The target was a bacterial protein of a metallopeptidase family. Its sequence was: MDRRHFLELVQEVWDGIPEPFASKLENVVLVVEDEPSVELLRSLGLNPSRDTLFGLYQGVPLTQRGATFANHPPDTITIFYRPLVRRYATEQRLRQEIARTIVHEVAHHFGMSETEIRRLGY

The binder was an antibody Fv, with heavy (HC) and light (LC) chains each numbered sequentially, and it began as: VH: EVQLVQSGAEVKKPGASVKVSCKASGYTFTDSFIHWVRQAPGQGLEWIGYIDPEDGETTYRRKFQGRVTMTADTSTSTVYMELSSLRSEDTAVYYCARKKRKRNYFDYWGQGTLVTVSS VL: DVQVTQSPSSLSASVGDRVTITCRSSQSLQDMLGKNRLSWYLHKPGKAPQLLIYEASKRASGVPDRFSGSGSGTDFTLTISSLQPEDFATYYCQQDRRRAATFGQGTKVEIK

Computed backbone of the complex, before any changes:
Amino acid sequence: MDRRHFLELVQEVWDGIPEPFASKLENVVLVVEDEPSVELLRSLGLNPSRDTLFGLYQGVPLTQRGATFANHPPDTITIFYRPLVRRYATEQRLRQEIARTIVHEVAHHFGMSETEIRRLGY
Amino acid sequence: EVQLVQSGAEVKKPGASVKVSCKASGYTFTDSFIHWVRQAPGQGLEWIGYIDPEDGETTYRRKFQGRVTMTADTSTSTVYMELSSLRSEDTAVYYCARKKRKRNYFDYWGQGTLVTVSS
Amino acid sequence: DVQVTQSPSSLSASVGDRVTITCRSSQSLQDMLGKNRLSWYLHKPGKAPQLLIYEASKRASGVPDRFSGSGSGTDFTLTISSLQPEDFATYYCQQDRRRAATFGQGTKVEIK
């Protein structure tokens, strides 16, 4: 699957993320990158020679937001293209894993129960 | 030709429920989403939610969550929207509208169904 | 929720006038494919809404050339280059960046 087609899938999945997750994404930007960098993997305590990453939620730390909340910058979810297309061969499996990746990153960031997420099919 | 034909006008009392139908023709029913939009007197258009007729999945605007139920009957190519615990502010013309997959606009609309909620 | 705000709320115009309506979004409507997820609709009393413009600038099938859309990101414009008698209606912008579609408040274009 080429990168353009992958972007279309990610956008379609993003559009379709249901509650209770959708409201948590109101001020979140989704981006796609080809690969997680070696530096990123090491900073997360991962081994770049055998570990990879499908996605990552990155928020602005509270200490950087200051006193004005009206126009704070959005948080970012990054989806990594090549790790996903190497692992999953069909469009349907890619849709499922992109959705699962987004939901699990949101759940981890907002402290949502892994059991509840699995009951919702993620 | 694509058509969306809605059920007739309804008059209801506060606290009742209403179920509006939207019958689709002229296309493969499961290939497109059906959305619901309403317009109260003197107000603009307000999105309510949608259903995917392929698998029955729904998404509702938060303000309607818990009061609206959308269903699809593939054997009759008909979508239903049920709104419960009606209030006078639910008085509106209710439209169904088609959104094709991978599109970001409504290309065909039903004729509208007036729902009047009066005490 | 992504909010869209139209301006003006109403206007009076004569046949032949150039009419401009703006729509502003609280967040960028540009998706990761570069598409601006904003549409324009015409709505007359007693009729269903009619699609005019999609993806900010693309005319829907059968819509006359006098209708044009422009803008990107957060600021969008609908222009009617020479108003016709059938163009007196209420116009709505609509965003679809997220699952919850949102309409602007509407702009009523009235005969002067």
């Amino acid at each position: 699957m080429d990168r353009r087609h992958f972007l279309e899938l990610v956008q379609e999945v993003w559009d379709g993320i249901p509650e209770p997750f959708a409201s948590k994404l109101e001020n979140v930007v989704l981006v796609v990158e080809d690969e997680p960098s070696v530096e990123l993997l090491r900073s997360l305590g991962l081994n770049p020679s055998r570990d990879t990453l499908f996605g990552l939620y990155q928020g602005v730390p509270l200490t950087q937001r200051g006193a004005t909340f009206a126009n704070h910058p959005p948080d970012t979810i990054t989806i990594f293209y090549r790790p996903l297309v190497r692992r999953y061969a069909t469009e349907q499996r890619l849709r499922q894993e992109i959705a699962r990746t987004i939901v699990h990153e949101v759940a981890h960031h907002f402290g949502m129960s892994e059991t509840e997420i699995r009951r919702l099919g993620y | 030709e694509v058509q969306l034909v809605q059920s007739g006008a309804e008059v209801k009392k506060p606290g009742a429920s209403v179920k509006v139908s939207c019958k689709a023709s002229g296309y493969t029913f499961t290939d497109s989403f059906i959305h619901w939009v309403r317009q109260a007197p003197g107000q603009g258009l307000e999105w309510i939610g949608y259903i995917d007729p392929e698998d029955g999945e729904t998404t509702y605007r938060r303000k309607f969550q818990g009061r609206v139920t959308m269903t699809a009957d593939t054997s009759t190519s008909t979508v239903y929207m049920e709104l419960s615990s009606l209030r006078s502010e639910d008085t509106a013309v209710y439209y169904c509208a088609r959104k094709k997959r991978k599109r970001n606009y409504f290309d065909y609309w039903g004729q509208g169904t007036l729902v009047t909620v009066s005490s | 929720d992504v909010q869209v705000t139209q301006s003006p709320s109403s206007l009076s115009a004569s046949v032949g006038d150039r009419v401009t309506i703006t729509c502003r979004s609280s967040q960028s409507l540009q998706d990761m494919l570069g598409k601006n997820r904003l549409s324009w609709y015409l709505h007359k009393p007693g009729k269903a809404p009619q699609l005019l413009i999609y993806e900010a600038s693309k005319r829907a099938s059968g819509v006359p050339d006098r209708f044009s859309g422009s803008g990107s990101g957060t600021d969008f414009t609908l222009t009617i280059s020479s108003l016709q008698p059938e163009d007196f209606a209420t116009y709505y912008c609509q965003q679809d960046r997220r699952r919850a579609a949102t309409f602007g408040q509407g702009t009523k274009v009235e005969i002067k």

The site comprised a target helix running from Arg4 to Gly16, a second helical stretch around Leu25, and a strand containing Leu30. All structures and effects on binding described here were computed, not measured.

The first variant carried LC R98V/R99N in CDR-L3. LC Arg98 had hydrogen-bonded to the backbone of target Ala22 and Leu25 and rested against the latter, while LC Arg99 only grazed target Asp15, Gly16 and Ile17. The pair ranked worse than the starting design, which remained the running best. No reliable pose emerged. Valine cannot make side-chain hydrogen bonds, a plausible cause, although the two substitutions were not separated.

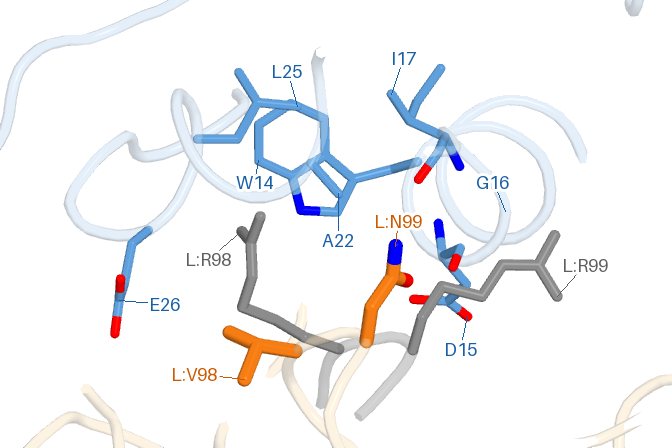
LC R98V/R99N laid onto the starting pose near target Asp15, Ala22 and Leu25, with old side chains in gray, new ones in orange and target residues in blue. Here and below, any dashes link polar atoms that lie close in one sampled model; the discussion ignores those that don't recur across predictions.

HC K102Y, in CDR-H3, replaced a lysine that lay against target Glu12 and formed a salt bridge with it. The calculation favored this variant, and it became the running best. The tyrosine contacted target Glu8 and Glu12 and hydrogen-bonded to Glu91. Elsewhere, LC Met32 gained target Val31 and Val32, while LC Gln27 lost its bond to the target Glu26 backbone and LC Leu33 lost target Arg4. The ring's broader contact may have outweighed the lost charge pair.

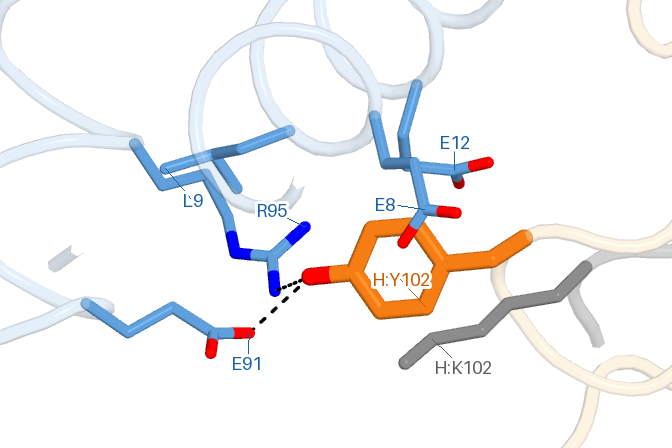
HC K102Y with target Glu8, Glu12 and Glu91.

In CDR-L1, LC D31T altered an aspartate that leaned on target Gln11. The variant came out far behind the running best and could not be placed with confidence. The aspartate's modest contact did not explain so large a loss, though β-branched threonine may have disturbed the loop.

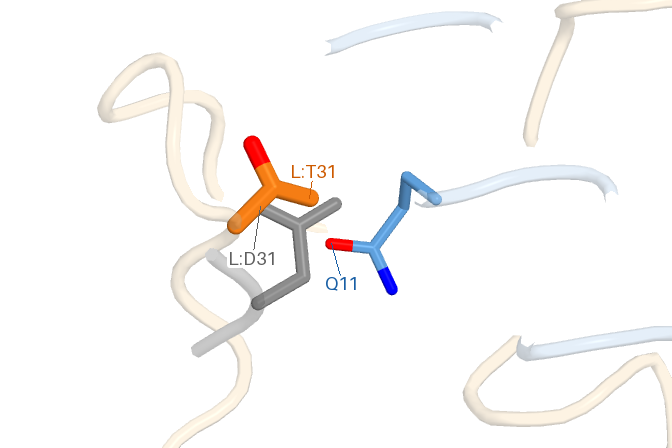
LC D31T beside target Gln11.

HC Y102A was then combined with LC R99N. The tyrosine had engaged target Glu8, Glu12 and Glu91, and the arginine now lay against target Asp15 and Gly16. The combination was strongly disfavored by the calculation, and its pose was uncertain. Alanine was probably too short to reach the glutamates, but the loss could not be assigned to either substitution alone.

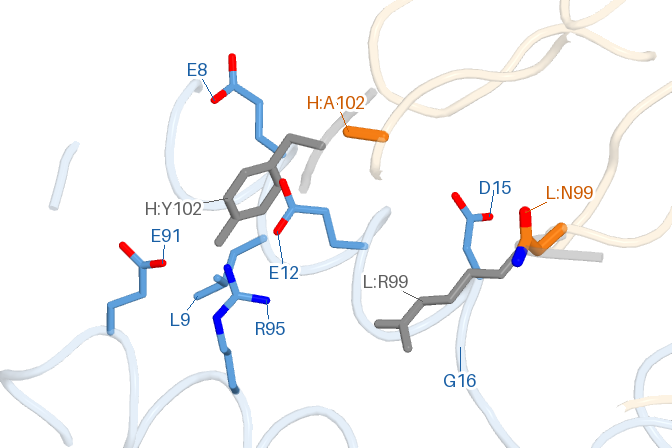
HC Y102A and LC R99N with target Glu8, Glu12, Asp15, Gly16 and Glu91.

The next variant joined HC Y102K, which exchanged the tyrosine among those glutamates for the original lysine, with LC M32L. The methionine had touched target Leu7, Val10, Gln11, Leu30, Val31 and Val32, with a backbone hydrogen bond to Gln11. The modelled interface improved greatly, giving a new running best. The leucine kept all these contacts except Leu7, and HC Lys102 regained its salt bridge. LC Gln27 also bonded to target Asn27, and LC Arg98 met target Trp14. Because this variant differed from the start only by LC M32L, the gain over the start belonged to leucine, which presumably fitted the hydrophobic patch between helix and strand with less loss of flexibility than methionine.

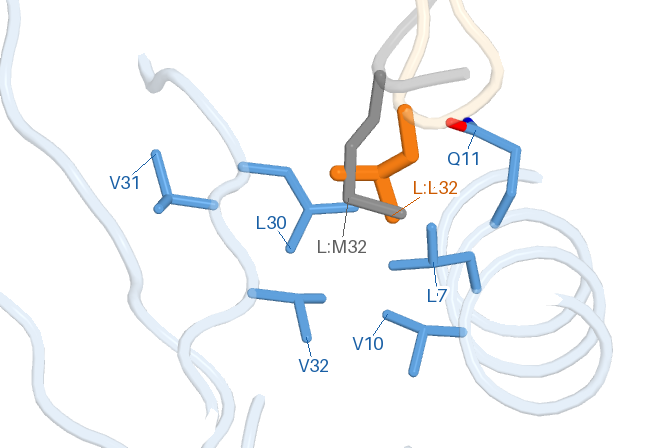
LC M32L among target Leu7, Val10, Gln11, Leu30, Val31 and Val32.

LC R98G removed a side chain that lay along target Trp14, Asp15 and Leu25 and hydrogen-bonded to the Ala22 backbone. It was predicted to diminish binding sharply, and no dependable pose was found. Together with the earlier valine variant, this suggested that the position needed arginine's length and hydrogen-bond donors.

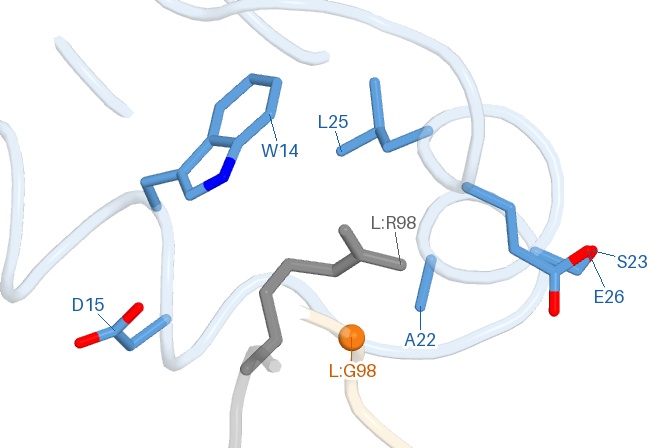
LC R98G laid onto the earlier design's pose near target Trp14, Asp15, Ala22 and Leu25.

LC L32P replaced the leucine that sat against target Val10, Gln11 and the strand and made a backbone hydrogen bond to Gln11. It ranked far worse, with the binding geometry unresolved. Proline has less reach, lacks an amide hydrogen and constrains the backbone, so it could have compromised both the packing and the hydrogen bond.

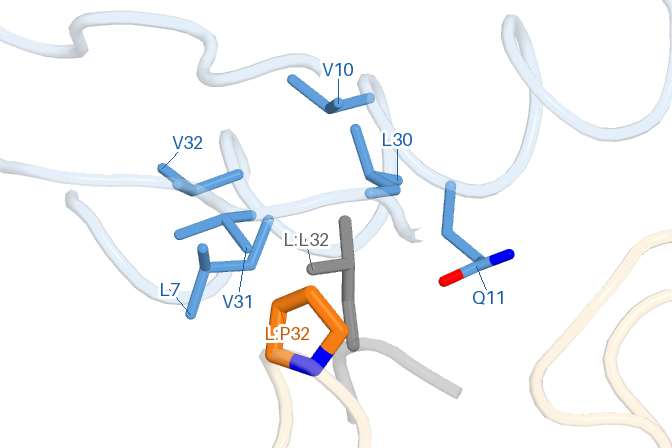
LC L32P with target Val10, Gln11, Leu30, Val31 and Val32.

LC D31T recurred, now next to LC Leu32, where the aspartate still touched target Gln11. It came out behind in the prediction. Threonine retained the Gln11 contact, so the cost may have lain in loop shape or charge, which the contacts did not reveal.

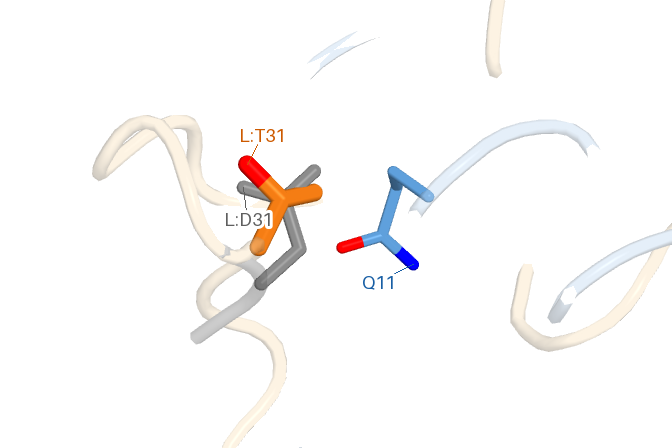
LC D31T and the neighboring target Gln11.

LC L33P changed a leucine resting on target Leu7 and Glu8. The modelled interface deteriorated. Proline kept both contacts and added target Gln11, and LC Leu32 reached target Leu7, but LC Arg37 parted from Gln11. The extra contacts perhaps failed to repay a distortion of CDR-L1.

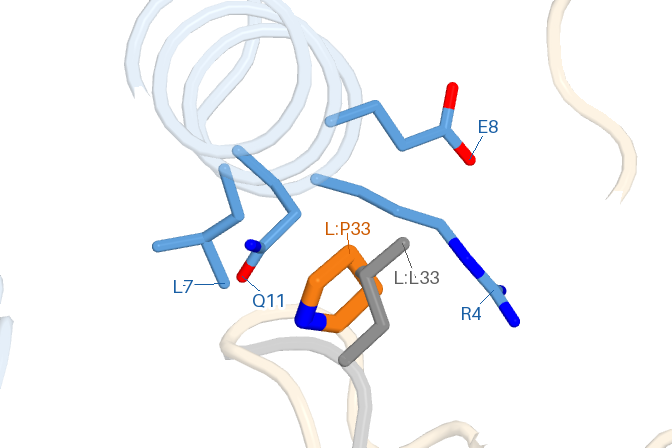
LC L33P with target Arg4, Leu7, Glu8 and Gln11.

LC A100R, in CDR-L3, replaced an alanine that had no persistent contact with the target. The substitution was predicted to boost binding and was carried forward into the running best. The arginine only brushed target Glu19, so attraction to this acidic region was a likelier reason than close packing.

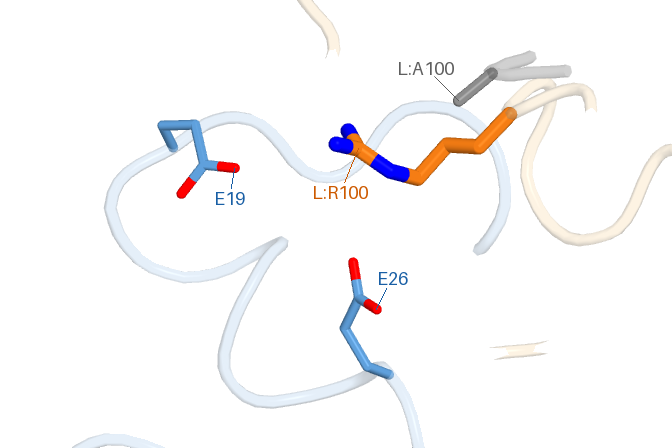
LC A100R near target Glu19 and Glu26.

LC D31Q/R37N changed two residues in contact with target Gln11, of which the arginine also formed a salt bridge with target Asp15. The calculation disfavored the pair. The glutamine still touched Gln11, but the asparagine made no lasting contact, and LC Leu32 traded target Val31 for Leu7. The missing salt bridge may have contributed, although replacing LC Asp31 had been costly by itself in the threonine variants.

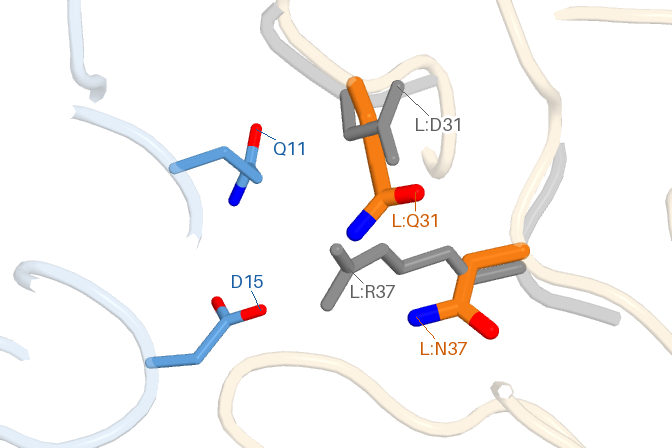
LC D31Q/R37N with target Gln11 and Asp15.

LC R37K exchanged only that arginine, the partner of target Gln11 and Asp15. The ranking was essentially unchanged, and the running best kept arginine. Lysine preserved the salt bridge without touching Gln11, implying that positive charge mattered more here than packing.

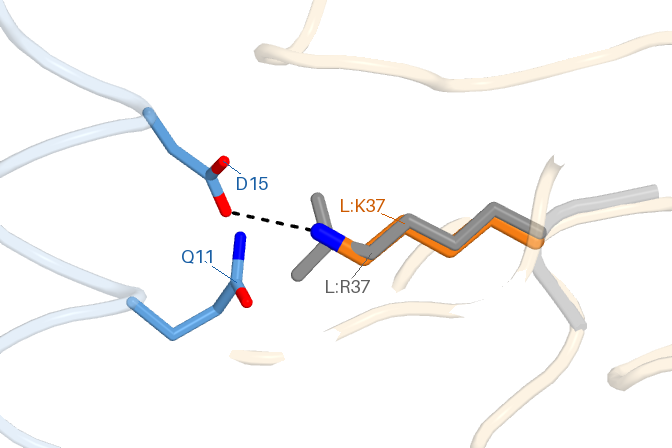
LC R37K with target Gln11 and Asp15.

HC R103E reversed the charge of a CDR-H3 residue that did not steadily engage the target. The variant came out about level in the prediction and was not retained. Glutamate likewise stayed clear of the target, which probably explained the tolerance.

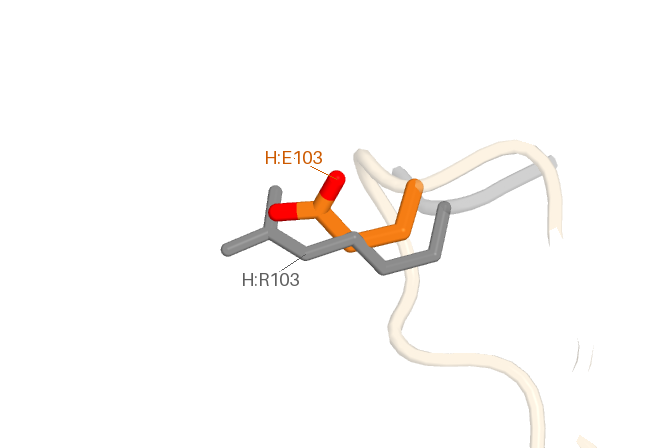
HC R103E, with no target residue near enough to be drawn.

LC L33W put an indole in place of the leucine lying on target Leu7 and Glu8. This variant ranked far worse and yielded no trustworthy pose. Tryptophan was probably too bulky to sit against the helix without displacing the loop.

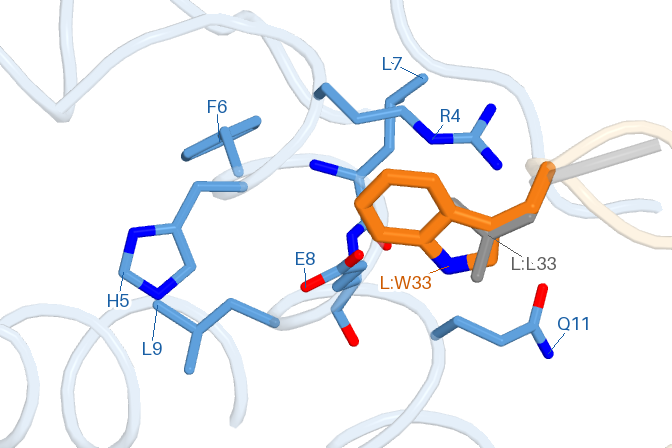
LC L33W laid onto the earlier design's pose near target Arg4, Leu7, Glu8 and Gln11.

The best design overall carried LC M32L/A100R and ranked far better than the start. Its sequence was: VH: EVQLVQSGAEVKKPGASVKVSCKASGYTFTDSFIHWVRQAPGQGLEWIGYIDPEDGETTYRRKFQGRVTMTADTSTSTVYMELSSLRSEDTAVYYCARKKRKRNYFDYWGQGTLVTVSS VL: DVQVTQSPSSLSASVGDRVTITCRSSQSLQDLLGKNRLSWYLHKPGKAPQLLIYEASKRASGVPDRFSGSGSGTDFTLTISSLQPEDFATYYCQQDRRRRATFGQGTKVEIK

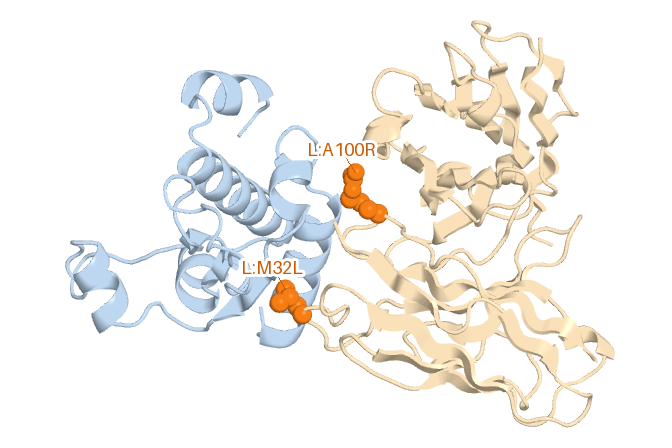
The whole final complex, with the target in pale blue, the binder in pale orange and the LC M32L/A100R side chains as orange spheres.

In this confidently modelled complex, the light chain carried most of the interface. In CDR-L1, the predictions favored leucine at LC 32 against target Val10 and the Leu30 to Val32 strand, a medium-sized aliphatic side chain at LC 33, aspartate at LC 31, and arginine or lysine at LC 37 opposite target Asp15. In CDR-L3, they favored arginine at LC 100 near target Glu19 and at LC 98, where it reached the target backbone. LC Arg97, never varied, also hydrogen-bonded to that backbone at Leu25, Glu26 and Val28. HC 102 accepted lysine or tyrosine against target Glu12; tyrosine ranked better alongside LC Met32 but was not tried with LC Leu32. The predictions disfavored proline at LC 32 or 33, tryptophan at LC 33, threonine at LC 31 and a short side chain at LC 98. Overall, they favored a binder that set compact hydrophobic side chains against the helix and strand, flanked by long, positively charged ones directed at the target's carboxylates and backbone carbonyls.